Biochemist: The target is a BolA family transcriptional regulator from Candidatus Paracaedibacteraceae.

Target sequence: MGKIKDIIIEKLQTHLHPTLLKVQDDSSKHAGHADAGEETHFRIIIQSSALHGLSRVAAHQRIYQILDDELKTTVHALAIQIRSSQ

Starting minibinder: MIKIKEFKDKNGNNAYHIEGKKGELIAMQKSEKKYRLMLIPNEDEEIDVDKEDLDEEVYKILKKYLSEGGDMPLIFPVKSKSDVIKIIKLLQ

Predicted starting complex, target first:
Amino acid sequence: MGKIKDIIIEKLQTHLHPTLLKVQDDSSKHAGHADAGEETHFRIIIQSSALHGLSRVAAHQRIYQILDDELKTTVHALAIQIRSSQ
Amino acid sequence: MIKIKEFKDKNGNNAYHIEGKKGELIAMQKSEKKYRLMLIPNEDEEIDVDKEDLDEEVYKILKKYLSEGGDMPLIFPVKSKSDVIKIIKLLQ
Repeated sequence: MGKIKDIIIEKLQTHLHPTLLKVQDDSSKHAGHADAGEETHFRIIIQSSALHGLSRVAAHQRIYQILDDELKTTVHALAIQIRSSQ
Repeated sequence: MIKIKEFKDKNGNNAYHIEGKKGELIAMQKSEKKYRLMLIPNEDEEIDVDKEDLDEEVYKILKKYLSEGGDMPLIFPVKSKSDVIKIIKLLQ
């Protein structure tokens, strides 16, 4: 099961066209759930020229806005690293 | 020094932008007992999560991502204004 992970990847690719995108479902490490179907914690590493002109806050707010539906419903916690080019 | 600026998010919720020595925080109040926080640590600054007595769920998230992963920015929920205030104090 990786439906939420796939949605996150698709949305970030569509809106930000990243040159680097890694999305990891981190749920089993944090929740200790026996139910592997829950996708509640994610770790993202992203590099995109669409983010380079933004302040740190604005860049993270853009990602928050892109993923708002997932954060309202399934995604409980999200760790984000924005990589600069180079 | 802590600087706090109020604004409305795109859904009309009360929101706060907090700037501290150790990082920045955006706190969005979704309801009376529901906040969504965006914590953006400054590079080269270490946030000591143990300096405040946080709710256990919040503590575990912050401990994992700030102590083990360094200064990784986080988006996470908080259920009380008291914990929001405590997180603001951690940024001093």

Structural biologist: All structures and binding changes here are computed predictions, not experimental observations.

Biochemist: Which direction does binding move with Met28→Leu and Lys64→Asn in the binder?

Structural biologist: Sharply downward, in the prediction. Met28 lay against target Tyr64, and Lys64 against target His30. The variant cannot be placed reliably on the target, so contacts cannot explain the drop. The starting design remains the parent.

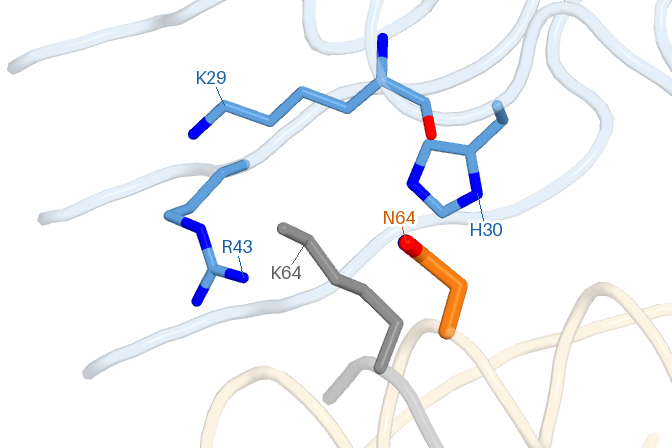
Binder Lys64→Asn, with the old side chain gray, the new one orange, and target Lys29, His30 and Arg43 blue. Dashes in these pictures mark polar contacts in a single prediction; the text goes by what most predictions agree on, which may be fewer bonds.

Biochemist: Do Phe7→Gln and Tyr65→Glu improve or spoil binding?

Structural biologist: They are predicted to spoil it and are dropped. Phe7 only grazed the target, but Tyr65, on the binder's first helix, hydrogen-bonded to target Asp26 and His30 and leaned on Arg43 and Ala79. Glutamate pairs with that arginine but puts negative charge near the aspartate, probably a poor trade for the ring.

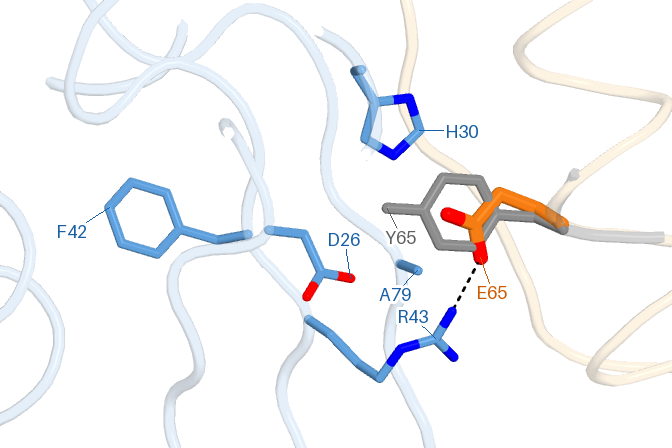
Binder Tyr65→Glu with target Asp26, His30, Arg43 and Ala79.

Biochemist: Do Arg36→Leu and Tyr65→Met weaken binding?

Structural biologist: Yes, modelled binding falls, so the parent stays. Arg36, on the binder's fourth strand, hydrogen-bonded to the backbone of target Leu71 and His76; leucine offers only nonpolar contact with Leu71. Met65 retains just target Ala79. Lost hydrogen bonds at either site could be responsible.

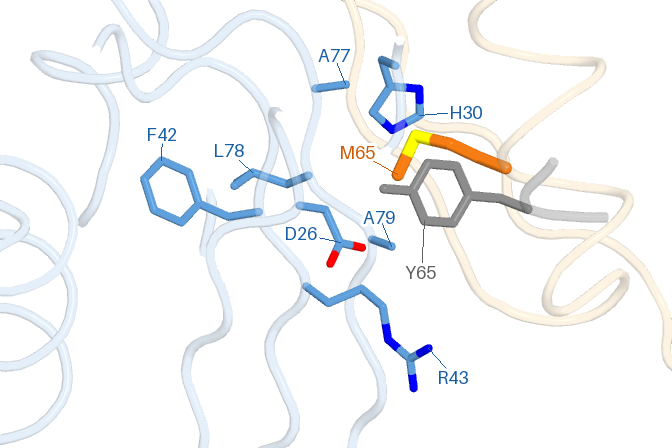
Binder Tyr65→Met with target Asp26, His30, Arg43 and Ala79.

Biochemist: Which way does binding go with Pro73→Ser?

Structural biologist: Upward, by a large predicted margin, making this the parent. Both residues, on the binder's fifth strand, pair backbones with target Ile80 and rest against target His60. Serine adds a hydrogen bond to that histidine. Its small hydroxyl side chain likely suits the site, and removing proline's ring may also ease strand pairing.

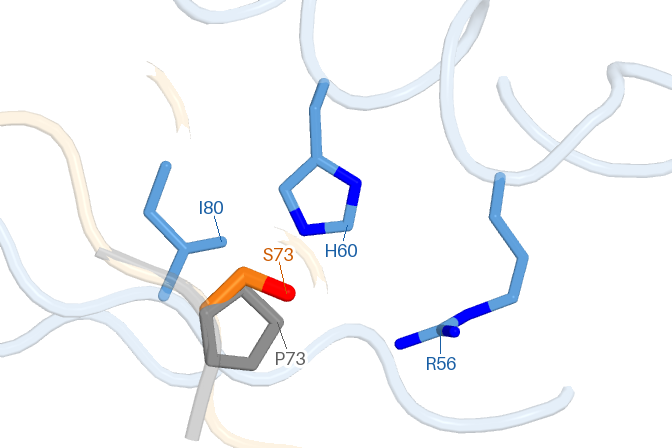
Binder Pro73→Ser with target Arg56, His60 and Ile80.

Biochemist: Do Lys30→Leu and Lys64→Glu help or hurt?

Structural biologist: Neither, by the prediction, so they are not kept. Leu30 loses a faint contact with target Tyr64. Glu64 replaces repulsion from target Lys29 with salt bridges to it and target Arg43, but approaches target Asp26. On this patch of mixed charge, the effects may cancel.

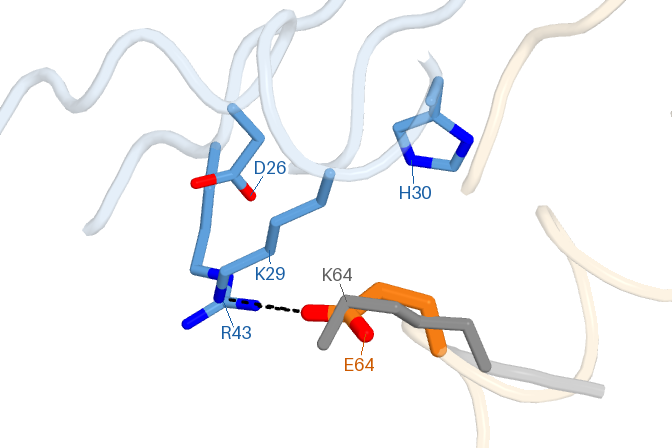
Binder Lys64→Glu with target Asp26, Lys29 and Arg43.

Biochemist: Is binding weaker with Lys10→Phe and Met28→Ile?

Structural biologist: No, it is predicted to strengthen, and both carry forward. Lys10, in a binder loop, only brushed target Gln65; phenylalanine lies across Tyr64, Gln65 and Asp68 of the target helix. Ile28 keeps methionine's contact with that tyrosine, and binder Asn11 gains a hydrogen bond to target Asp68. The ring plausibly buries more surface, though neither substitution is tested alone.

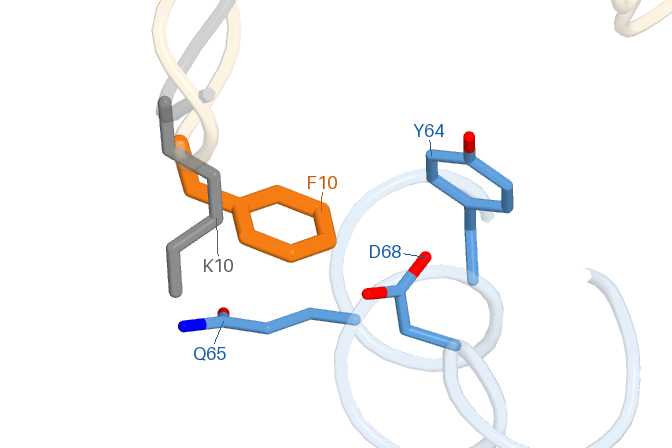
Binder Lys10→Phe with target Tyr64, Gln65 and Asp68.

Biochemist: Where does binding move with Asn42→Tyr and Glu68→Asp?

Structural biologist: Nowhere; predicted binding stays about level, and the parent stands. Loop residue Asn42 hardly reached target Arg56, and tyrosine finds no lasting partner. Asp68, though shorter, preserves glutamate's salt bridge with target Arg43.

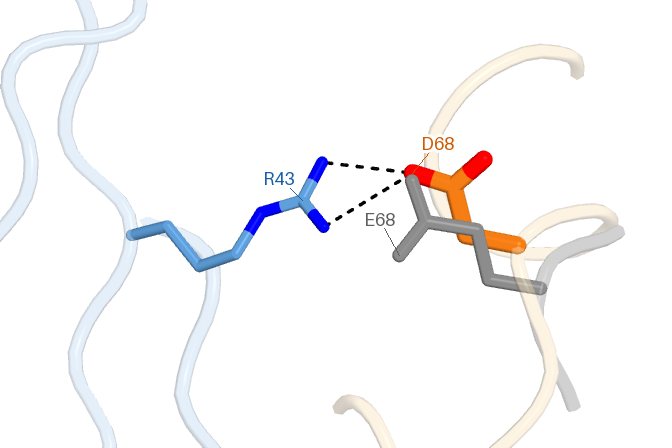
Binder Glu68→Asp with target Arg43.

Biochemist: Do Lys64→Phe, Gly69→Glu and Met72→Val improve or spoil binding?

Structural biologist: They seem to do neither in the model and are left behind. Phe64 gains contact with target Lys29 and His30, while Glu69 just skims target Gln81. Val72 keeps that glutamine but loses methionine's reach to target Arg43, Ala79 and Ile80. Gains may offset losses.

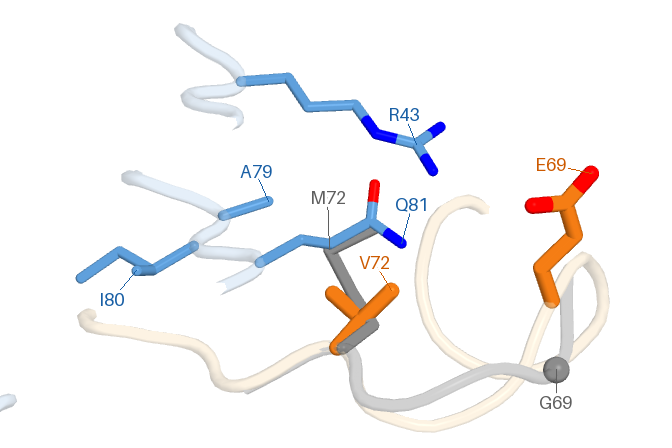
Binder Met72→Val and Gly69→Glu with target Arg43, Ala79, Ile80 and Gln81.

Biochemist: Do Pro41→Met and Ser73→His weaken binding?

Structural biologist: Yes, the predicted loss is large, and both are discarded. Met41 loses proline's backbone hydrogen bond to target Arg56. His73 keeps the strand pairing but not the hydrogen bond to target His60, and binder Met72 slips off target Arg43 and Ile80. Histidine's bulk may disturb this stretch, although either substitution could be costly.

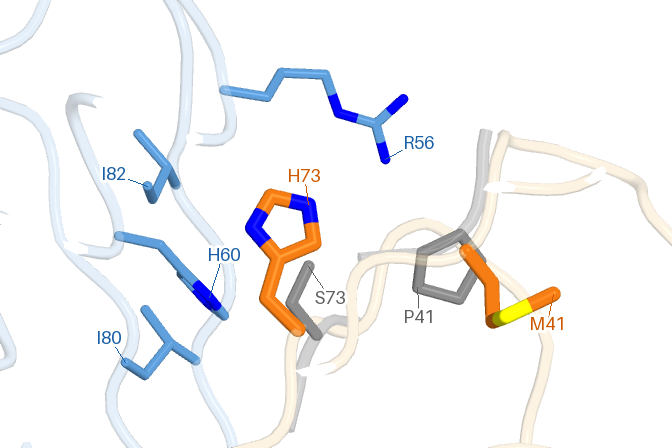
Binder Ser73→His and Pro41→Met with target Arg56, His60 and Ile80.

Biochemist: Which direction does binding take with Phe10→Leu, Arg36→Tyr and Glu57→Ser?

Structural biologist: Downward, as computed, so the parent holds. Leu10 retains only target Gln65 among the ring's partners. Tyr36 still hydrogen-bonds to the backbone of target Leu71, but both it and Ser57 give up bonds to target His76. Thinner coverage of the target helix may contribute, but the effects cannot be separated.

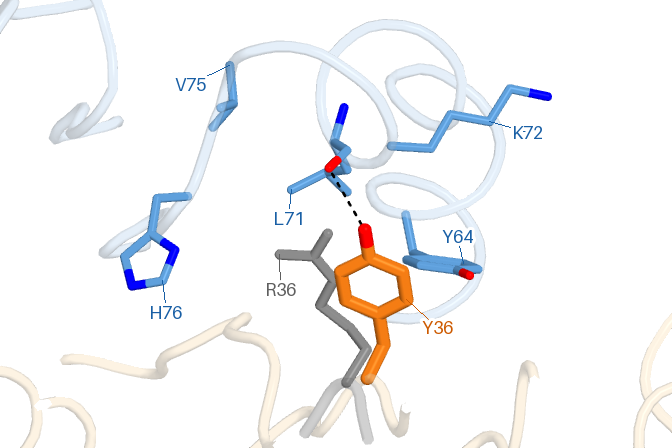
Binder Arg36→Tyr with target Tyr64, Leu71 and His76.

Biochemist: Is binding better or worse with Glu43→Asp, Glu57→Tyr and Leu74→Ile?

Structural biologist: It is expected to be much the same, and none is retained. Asp43 forms a salt bridge with target Arg56, and Tyr57 hydrogen-bonds to target His41 instead of His76. However, Ile74 sits more loosely against target Ala79, and binder Pro77 loses target His76, perhaps cancelling any benefit.

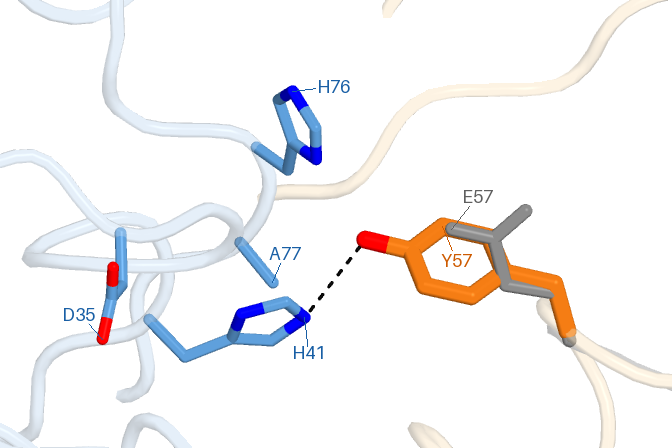
Binder Glu57→Tyr with target Asp35, His41 and His76.

Biochemist: Does Ser73→Met weaken binding?

Structural biologist: Yes, in the prediction, so serine stays. Methionine keeps the backbone pairing with target Ile80 and reaches target Arg56 and Ile82, yet loses the hydrogen bond to target His60. This lone substitution suggests that a compact polar fit matters more here than extra nonpolar contact.

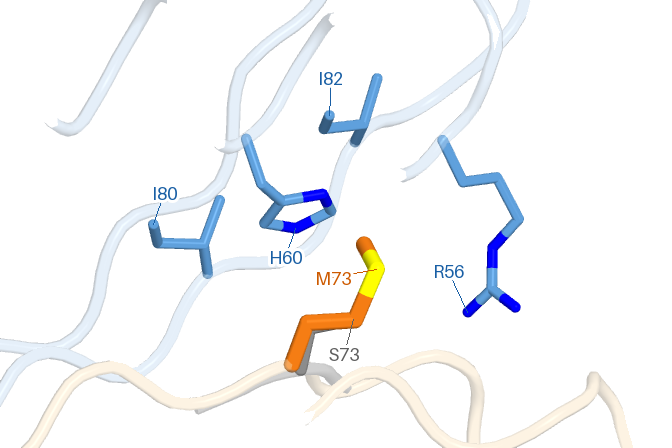
Binder Ser73→Met with target Arg56, His60, Ile80 and Ile82.

Biochemist: Which way does Gly70→Pro shift binding?

Structural biologist: Computed binding stays roughly flat, and glycine remains. Neither residue engages the target steadily from this binder loop. Proline restricts the backbone, and binder Met72 loses contact with target Arg43, with no evident net effect.

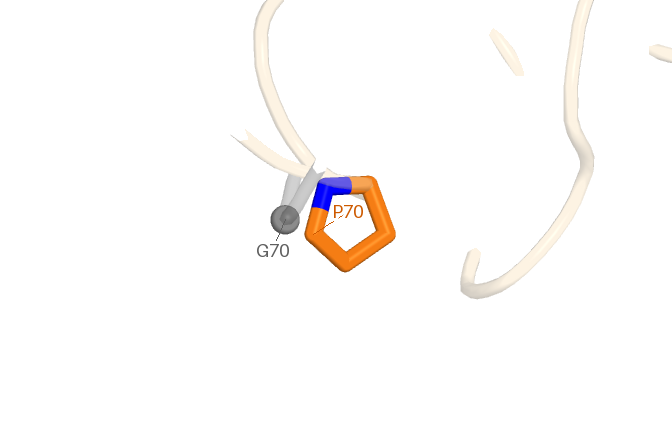
Binder Gly70→Pro, with no target residue near enough to be drawn.

Biochemist: Do Ile28→Glu, Tyr65→Phe and Ser73→Asp help or harm binding?

Structural biologist: They harm predicted binding severely and are rejected. Glu28 adds a hydrogen bond to target Gln61, and Asp73 forms a salt bridge with target Arg56 while still bonding to His60. Phe65, lacking the hydroxyl, loses target Asp26, and binder Met38 loses target Gln61. Partly burying the new carboxylates may cost more than their bonds repay, but no single cause is isolated.

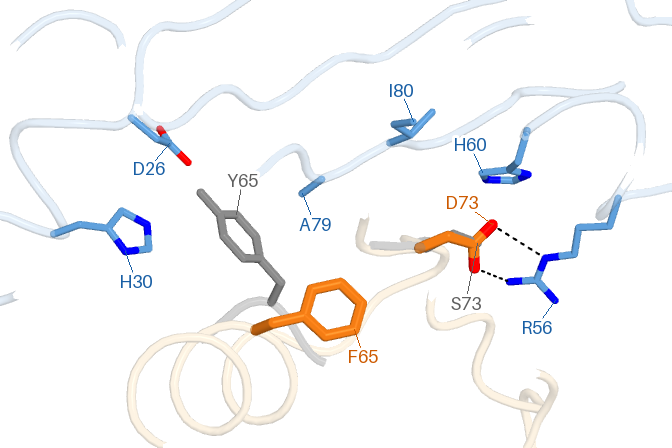
Binder Ser73→Asp and Tyr65→Phe with target Asp26, Arg56, His60 and Ala79.

Biochemist: Does binding suffer with Asn42→Gln and Met72→Thr?

Structural biologist: No, modelled binding looks unaffected, and the parent is unchanged. Gln42, like asparagine, merely grazes target Arg56. Thr72 keeps target Ala79 and hydrogen-bonds to target Gln81, possibly compensating for lost contact with target Arg43 and Ile80.

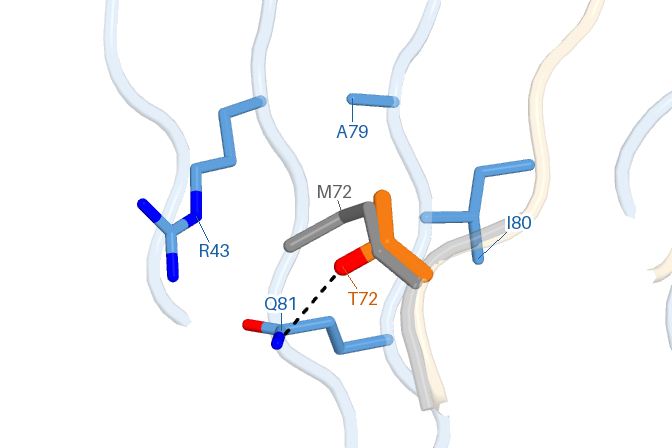
Binder Met72→Thr with target Arg43, Ala79, Ile80 and Gln81.

Biochemist: Where does binding go with Arg36→Met, Gly69→Asp and Pro77→Phe?

Structural biologist: Upward, in the prediction, and all are kept. Met36 gives up arginine's hydrogen bonds to the target backbone but stays against target Tyr64, to which binder Asp9 now hydrogen-bonds. Asp69 takes over binder Glu68's salt bridge with target Arg43. Phe77 covers target Leu71 as well as His76. Added nonpolar burial may outweigh the lost bonds, but the credit belongs to the set.

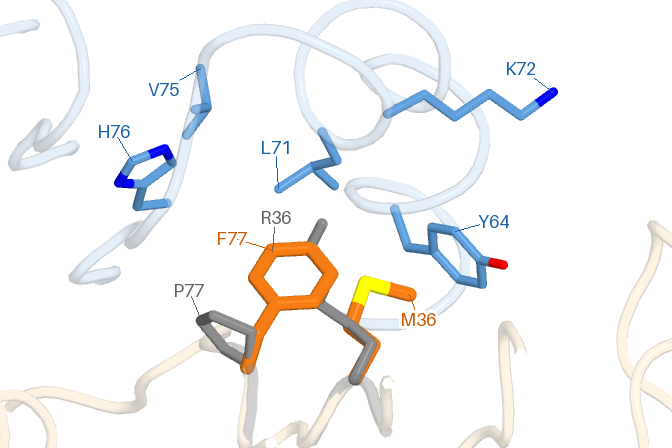
Binder Arg36→Met and Pro77→Phe with target Tyr64, Leu71 and His76.

Biochemist: Which design is best overall?

Structural biologist: That last variant, predicted to bind far better than the start, with a confidently modelled interface. It carries Lys10→Phe, Met28→Ile, Arg36→Met, Gly69→Asp, Pro73→Ser and Pro77→Phe.

Final sequence: MIKIKEFKDFNGNNAYHIEGKKGELIAIQKSEKKYMLMLIPNEDEEIDVDKEDLDEEVYKILKKYLSEDGDMSLIFFVKSKSDVIKIIKLLQ

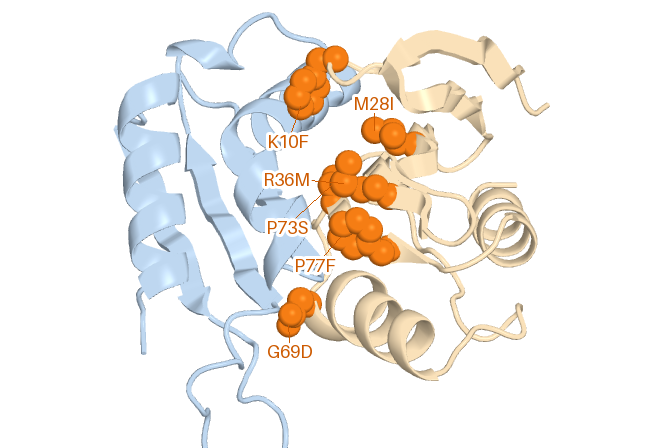
The final complex, with the target pale blue, the binder pale orange and side chains that differ from the start as orange spheres.

Biochemist: What does this target want from a binder?

Structural biologist: The predictions favor a binder strand that pairs through positions 73 and 75 with target Ile80 and Leu78. The clearest preference is for small, neutral serine at 73, hydrogen-bonding to target His60. Proline and methionine fare worse there, as do combinations containing histidine or aspartate.

They also favor nonpolar cover for the target helix: binder Phe10, Ile28, Met36 and Met38 around target Tyr64, and binder Ile75 and Phe77 against target Leu71. Binder Ile26 and Ile40 meet target Val57, though neither is varied.

Binder Tyr65, bonding to target Asp26, and Pro41, bonding through its backbone to target Arg56, look worth keeping, while negative charge at binder position 28 looks best avoided; that evidence comes only from combined substitutions. Binder positions 42, 70 and 72 appear tolerant. Adding salt bridges or enlarging side chains does not reliably improve predicted binding.